Mutations at the interface of a minibinder with ribulose-phosphate 3-epimerase

The target is ribulose-phosphate 3-epimerase from Bacillota: MIIEPSLLNANTYDIKNNLNEIKESGINYLHIDVMDGHFVPSQAFGPNTINDLKKNTDFILDVHLMIENPENYISDYRNADIITVHYEATRHLFRNIQMIKSLGIKVGVAINPATPICVINDILPLVDRILVMTINPGVSNQLFIREMSRKISELVNRKEENNFHYDIEVDGNITNETIKECIVAGASIFVSGGYIFNGDSIKNRINSLIKAGEKYEH

The starting design is a 70-residue minibinder: GRLERQKRYYREVRRWLRRNGDVERFIAYIRANDDGDGDAEAAFALVRDFAREHLPGEAELMALVRALDQ

Folding the sequences together gives this model.
């Protein structure tokens, strides 16, 4: 089980202290949402954020590209440890996967709630992660889409039947309640933003996710 | 050991539910019955109780359930 705090919900004025609390909680991963205002209706982080984090921290950097035509920008994110692109954001998904791999970077592919698994069947053996969005990307204040548990479970079936090597990541209203549902369905990587940063304590919120998840982790 | 049998039982129930398209019903059961304070033993009890009540006729799973009760 991997917990990935989403930097999008961190206190921008106090990011360094937020990162120290995350590290003290035993977390080694960060999720960085890159948004262009075209693929999604919001704007967030760019290459300088990844470069500064790589230079100044030892976090494993999971970069989530919510940008149109990501093939034009992948090389700007070469300091990432993982780059995830959306199936829906490009007509050149296979080439994007090749570009990320050629940089020596782990590759993820994300699918939106409406996107069926069958459209990515042929790239499943090529990727390190599949990100199942459990909300609409780039939009605030959404409830967890429980129906995505079926999609998570189908990805497990395909992984087991074909001996594929991807892990299943989820992002969208991940809390101490919804993480249990995702783990039971077969996810192993959990992106959590508002739940971690908007509580009384980053440490307590991270610990509540771990406690809720590890009951069902097998 | 006991822990290894419990982990195997849990994996087999989950695998069966995924292959039969019924994982959502088990998730709904967890949502209704997991009080948040239990440990791994409480989680195994929920899985066992669900399997006994809602998966009659699954001989492989019922054999594993019976073995755990001994």
């Amino acid at each position: 089980m991997i917990i990935e705090p989403s930097l999008l919900n961190a206190n921008t004025y106090d990011i360094k202290n937020n990162l120290n609390e995350i590290k003290e909680s035993g977390i080694n991963y960060l999720h960085i949402d890159v948004m262009d205002g075209h693929f999604v209706p919001s704007q967030a982080f760019g290459p300088n954020t990844i470069n500064d984090l790589k230079k100044n921290t030892d976090f494993i950097l999971d970069v989530h590209l919510m940008i149109e035509n990501p093939e034009n920008y992948i090389s700007d994110y070469r300091n990432a440890d993982i780059i995830t692109v959306h199936y829906e954001a490009t007509r050149h998904l296979f080439r994007n996967i090749q570009m990320i791999k050629s940089l020596g970077i782990k590759v993820g592919v994300a699918i939106n709630p409406a996107t069926p698994i069958c459209v990515i069947n042929d790239i499943l053996p090529l990727v390190d992660r599949i990100l199942v969005m459990t909300i609409n990307p780039g939009v605030s204040n959404q409830l967890f889409i429980r129906e995505m548990s079926r999609k998570i479970s189908e990805l497990v079936n395909r992984k087991e039947e074909n001996n594929f090597h991807y892990d299943i990541e989820v992002d969208g209203n991940i809390t101490n309640e919804t993480i249990k549902e995702c783990i039971v369905a077969g996810a192993s990587i959990f992106v959590s933003g508002g739940y971690i940063f908007n509580g009384d304590s980053i440490k307590n919120r991270i610990n509540s996710l771990i406690k809720a998840g590890e009951k069902y982790e097998h | 050991g006991r822990l290894e049998r419990q982990k195997r039982y849990y994996r087999e129930v989950r695998r069966w539910l995924r292959r039969n398209g019924d994982v959502e019903r088990f998730i709904a059961y967890i949502r209704a019955n997991d009080d948040g304070d239990g440990d791994a033993e409480a989680a195994f009890a929920l899985v066992r109780d669900f399997a006994r009540e809602h998966l009659p006729g699954e001989a492989e799973l019922m054999a594993l359930v019976r073995a755990l009760d001994q």

The site is mostly helical. Target residues V184 and Y216 offer nonpolar surface, accompanied by H218 and the charged R146, R150, E160, K180, E181, K211 and K215. The binder meets them with three helices and a loop; residues numbered up to 70 are the binder's, and all higher ones the target's. Nothing here is measured: structures and binding effects alike are computational predictions. Each mutant is made from, and ranked against, the best design so far, called the working design.

Mutant 1. R14V removes a helix 1 arginine that hydrogen-bonds to the backbone of target I183 and V184, while D39S changes a loop residue grazing K215. Binding rises sharply, per the model, and both mutations are kept. V14 only brushes V184, but binder R18 and V23 gain contacts there, although R18 loses its salt bridge to E160. The smaller residue may let its neighbours settle in, but this pair does not separate the two effects.

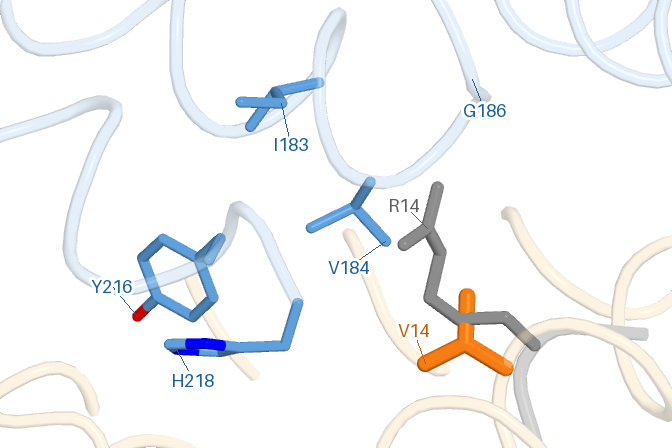
R14V near target I183 and V184, with the old side chain gray, the new one orange and target residues blue. The close-ups each come from a single predicted structure, whose polar contacts are dashed; the text goes by what most predictions agree on, which may be fewer bonds.

Mutant 2. I27N replaces a helix 2 isoleucine lying against target E181 and V184. Predicted affinity is higher than the working design's, and the mutation is carried forward. N27 preserves both contacts and adds a hydrogen bond to the E181 backbone, probably giving a polar anchor at little cost in packing.

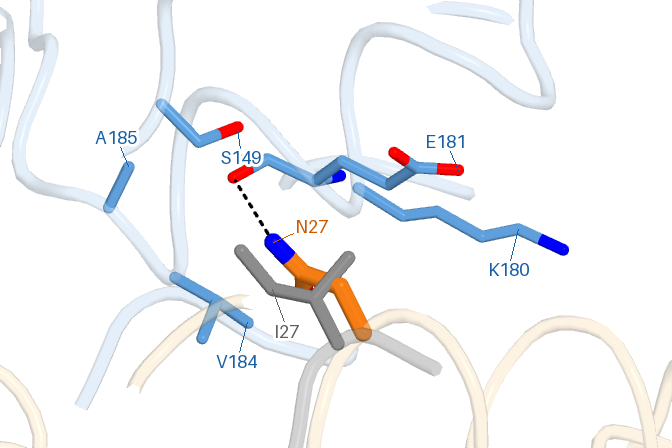
I27N beside target E181 and V184.

Mutant 3. A43H enlarges a helix 3 alanine resting on target K215 and Y216. It is expected to make a much looser binder. H43 adds hydrogen bonds to H218 and the K215 backbone, yet binder L46 leaves Y216 and R15 loses its salt bridge to E160. The ring may wedge the partners apart.

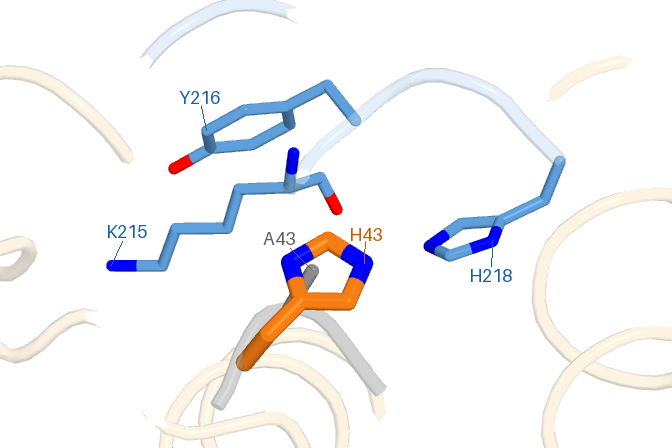
A43H with target K215, Y216 and H218.

Mutant 4. Y10T and F26I replace two aromatics: Y10 contacts target Y216 and H218 and hydrogen-bonds to the Y216 backbone, while F26 covers V184. Computed affinity worsens greatly. T10 retains only H218, I26 scarcely reaches V184, and binder K7 and F44 lose H218. Either shorter, branched side chain could be failing to fill the space a ring occupied.

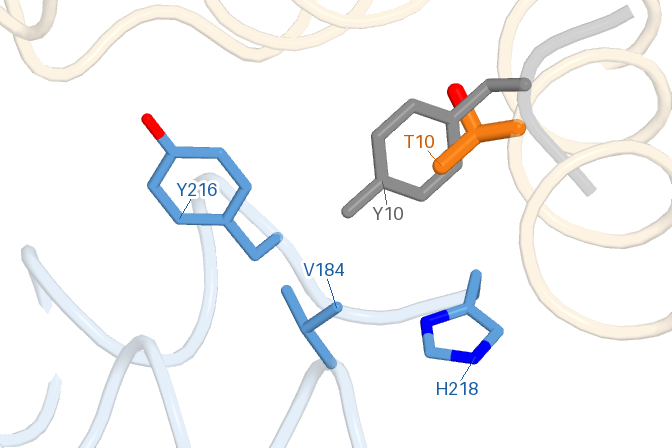
Y10T with target V184, Y216 and H218.

Mutant 5. F26G alone removes the ring that covers target V184. Judged against the working design, it confers greatly diminished binding in the model. The complex cannot be placed reliably, so new contacts are unknown. Glycine offers no nonpolar side chain and may also destabilize helix 2.

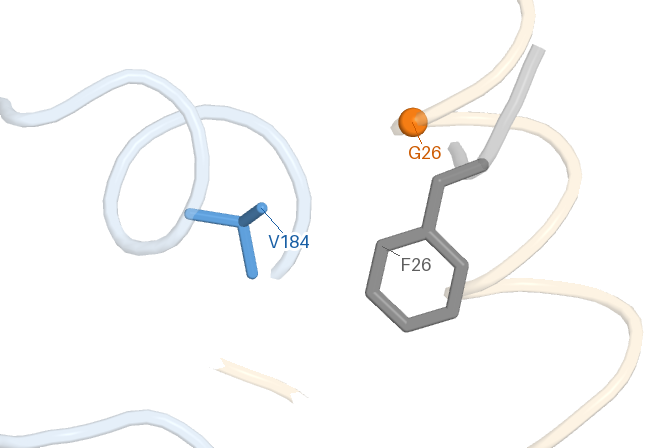
F26G beside target V184.

Mutant 6. N27Q lengthens the amide contacting target E181 and V184, and I30L reshapes a residue lying on Y216. Binding drops, per the model. Q27 keeps the backbone hydrogen bond and adds one to S149 but leaves V184; L30 still meets Y216. Binder R18 also loses its bond to I183, suggesting a poorer fit that either mutation could cause.

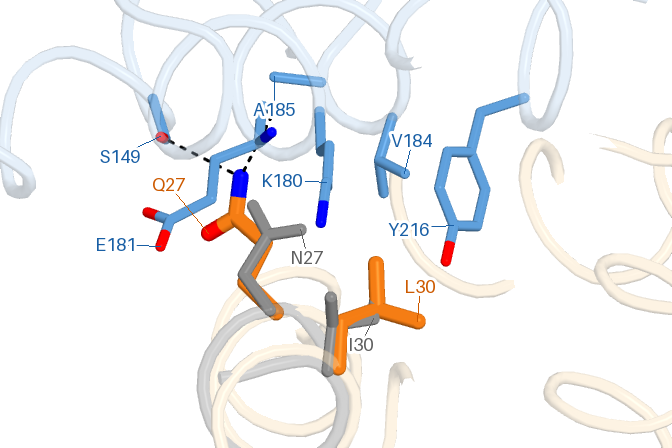
N27Q and I30L among target S149, E181, V184 and Y216.

Mutant 7. R19I replaces a helix 1 arginine that forms a salt bridge with target E160. The mutant's modelled affinity is far lower. I19 merely skims N157, and binder F44 loses H218. The likely cost is the charge pair, which a short hydrocarbon cannot supply.

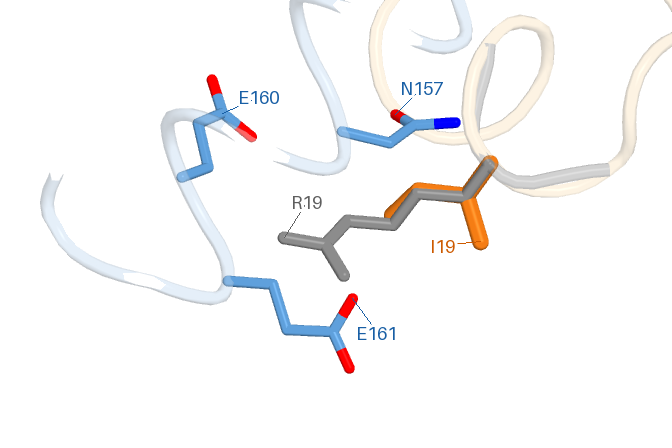
R19I near target N157 and E160.

Mutant 8. V13I alters a helix 1 residue with no persistent target contact, and G38L a loop glycine grazing target K211 and K215. Together they are predicted to make a tighter binder, and both join the working design. L38 lies against K211, binder E24 gains a salt bridge to R150, and I13 still makes no lasting contact. New packing, a stiffer loop or better internal support could each contribute.

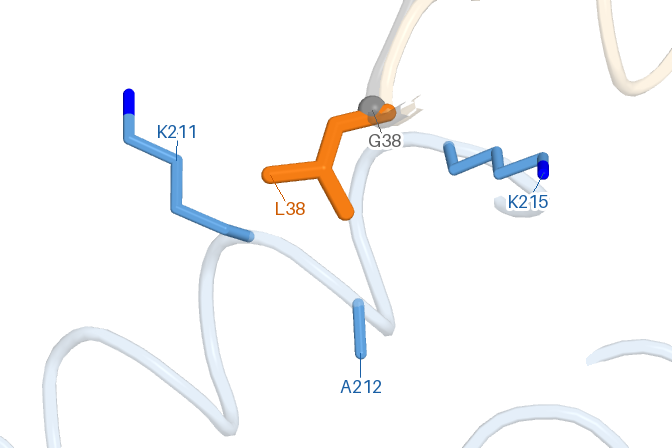
G38L with target K211, A212 and K215.

Mutant 9. L38F puts a ring in place of the leucine on target K211. Computed affinity is maintained, and L38 stays. F38 reaches A212 as well as K211, but extra surface here apparently adds little.

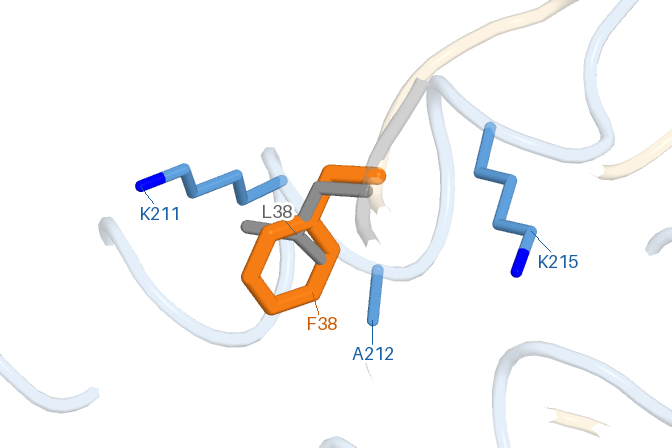
L38F beside target K211 and A212.

Mutant 10. E24P removes a helix 2 salt bridge to target R150, while D37E lengthens a loop residue whose backbone hydrogen-bonds to K215. Judged against the working design, they confer essentially no change in predicted binding and are not kept. P24 only brushes S149, so the bridge seems dispensable. E37 retains the backbone bond, which needs no particular side chain.

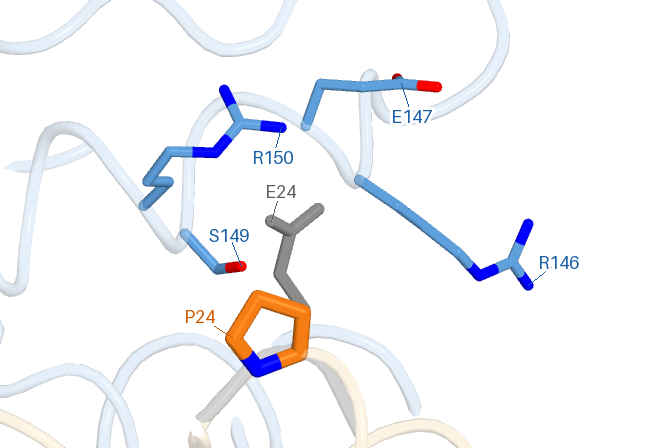
E24P near target S149 and R150.

Mutant 11. I30F enlarges the isoleucine on target Y216, and A40S changes a helix 3 residue at the fringe of K215 and H218. Modelled binding drops steeply. F30 additionally reaches K180 and E181, S40 grazes H218, and binder N27 loses its packing against V184. Crowding by the ring is plausible, although the serine cannot be excluded.

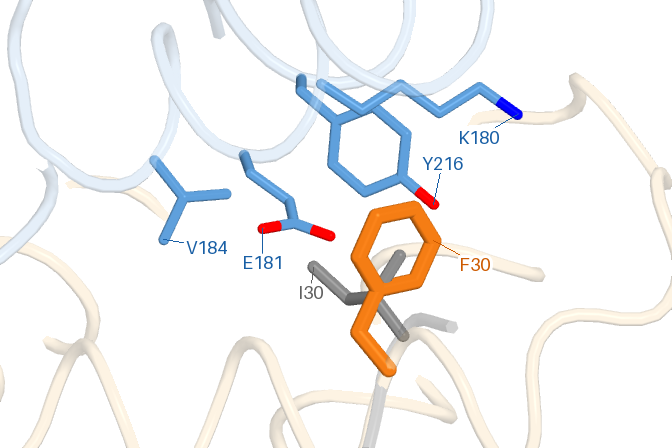
I30F among target K180, E181, V184 and Y216.

Mutant 12. L38D exchanges the leucine on target K211 for an acid. Predicted affinity seems about the same, and L38 remains. D38 makes only glancing contact with K211 and K215. Leucine packing therefore explains mutant 8 poorly; that gain may instead reflect V13I or simply the removal of glycine.

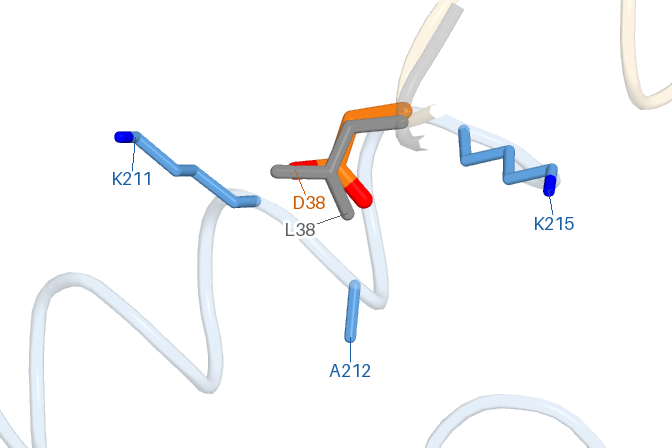
L38D with target K211 and K215.

Mutant 13. R11G strips a helix 1 side chain from target H218. The binder is expected to be neither tighter nor looser, and R11 stays. G11 hardly reaches H218 and several other contacts lapse, but binder V14 and R18 now engage that histidine, perhaps compensating.

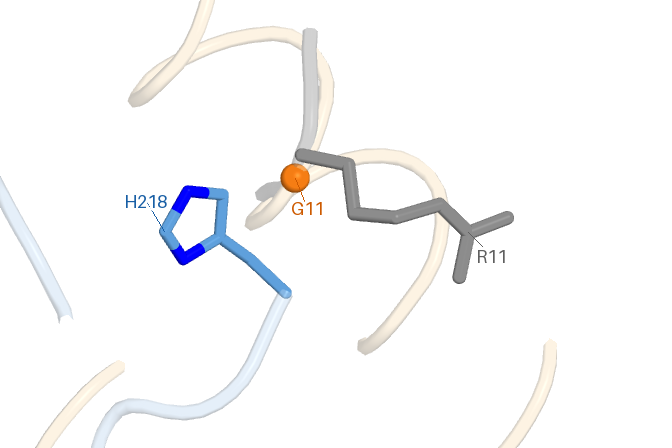
R11G beside target H218.

Mutant 14. E24N removes the charge paired with target R150; R31M replaces a helix 2 arginine that bridges to E181 while lying against the like-charged R146. Computed affinity worsens markedly. N24 grazes S149 and R150, M31 touches E181 without pairing charges, and binder V14 and V23 lose packing contacts. Since E24P was tolerated, the lost R31 bridge is the likelier cause, though it is not isolated.

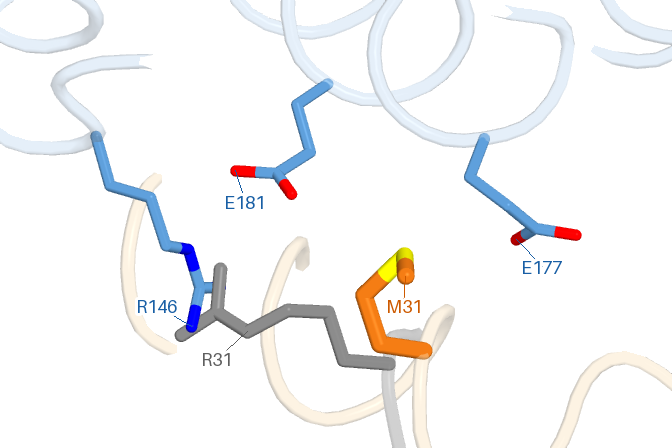
R31M with target R146 and E181.

Mutant 15. S39D restores the original aspartate where serine grazes target K215. Against the working design, it confers no appreciable change in predicted binding, and S39 stays. D39 is equally peripheral, which points to R14V as the source of the gain in mutant 1.

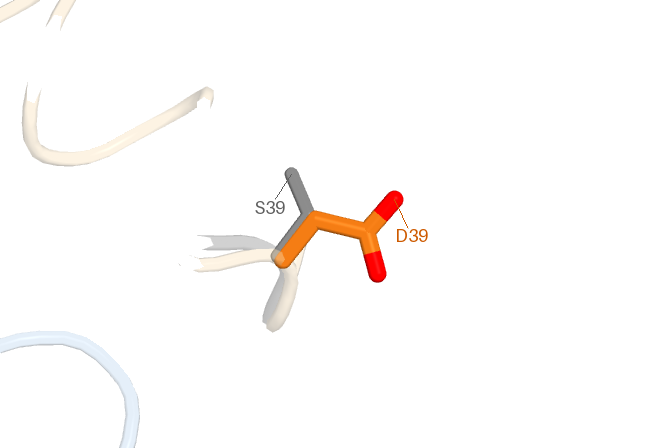
S39D, with no target residue near enough to be drawn.

Mutant 16. E24L replaces the partner of target R150, and D34N neutralizes a loop aspartate that bridges to K180 and K215 and hydrogen-bonds to Y216. Binding falls sharply, per the model. L24 lies against E147, S149 and R150, but N34 holds no stable contact, and binder Y10, I30 and D37 each lose one. The aspartate's charge probably anchors this region, although L24 may share responsibility.

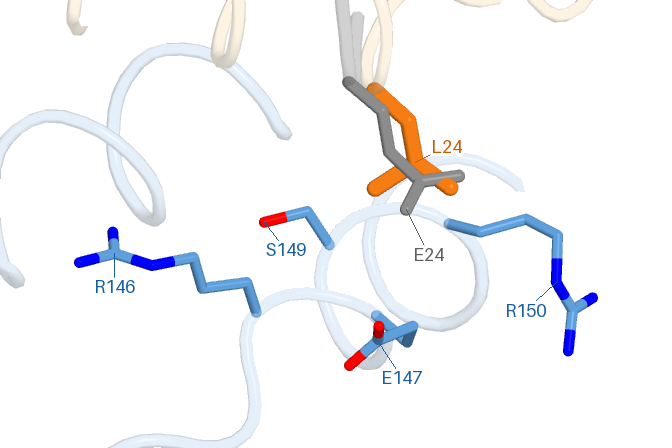
E24L near target E147, S149 and R150.

Mutant 17. R18M replaces a helix 1 arginine that lies along target S153 and V156 and hydrogen-bonds to the backbone of I183, V184 and A185; A43L enlarges the alanine on K215 and Y216. Predicted affinity is far lower. No reliable arrangement emerges, so contacts cannot explain the result. Methionine lacks arginine's side-chain hydrogen-bond donors, and leucine may crowd position 43; either could suffice.

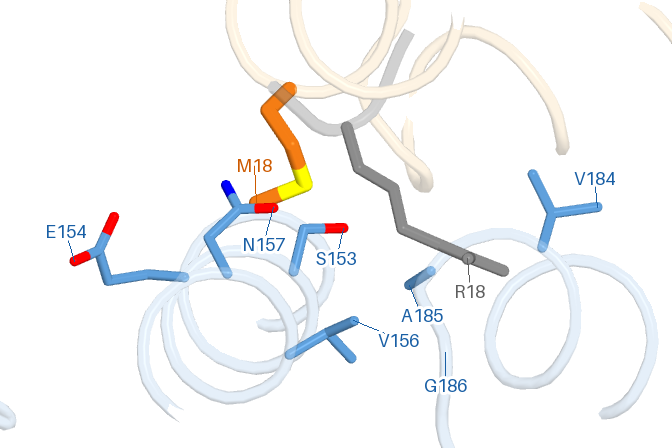
R18M laid onto the earlier design's pose, near target S153, V156, V184 and A185.

The best design overall is mutant 8, which carries V13I, R14V, I27N, G38L and D39S and is predicted, with a confidently modelled interface, to bind far better than the start: GRLERQKRYYREIVRWLRRNGDVERFNAYIRANDDGDLSAEAAFALVRDFAREHLPGEAELMALVRALDQ

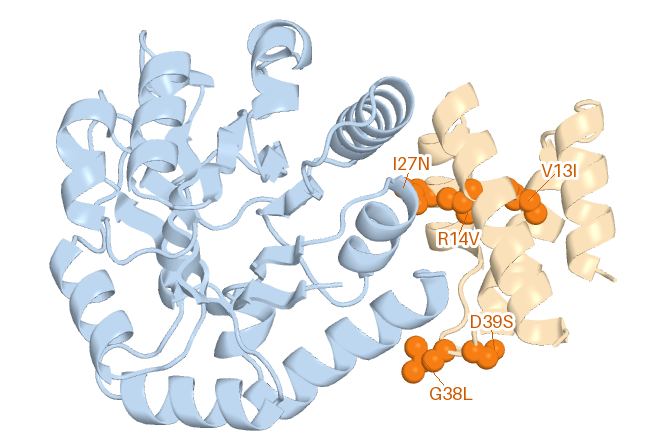
The final complex, with the target pale blue, the binder pale orange and side chains that differ from the start as orange spheres.

The predictions favor a binder that surrounds target V184 with closely fitting nonpolar groups, including a small V14 and an aromatic F26, while R18 and N27 hydrogen-bond to the nearby target backbone. Around target Y216 and H218, they favor an aromatic Y10, a compact I30 and a small A43. Complementary charges complete the interface: R19 for target E160, R31 for E181, and D34 for K180 and K215. The evidence for binder positions 10, 18, 30, 31 and 34 comes only from paired mutations and is less certain.

Binder positions 11, 37, 38 and 39 tolerate the substitutions tried, and the salt bridge at 24 appears optional. The changes to avoid, by these predictions, are added bulk at 30 or 43, loss of the aromatic rings at 10 or 26, and neutral replacements for the anchoring charges. Extra contacts at one position are not expected to strengthen binding if they disturb the fit around it.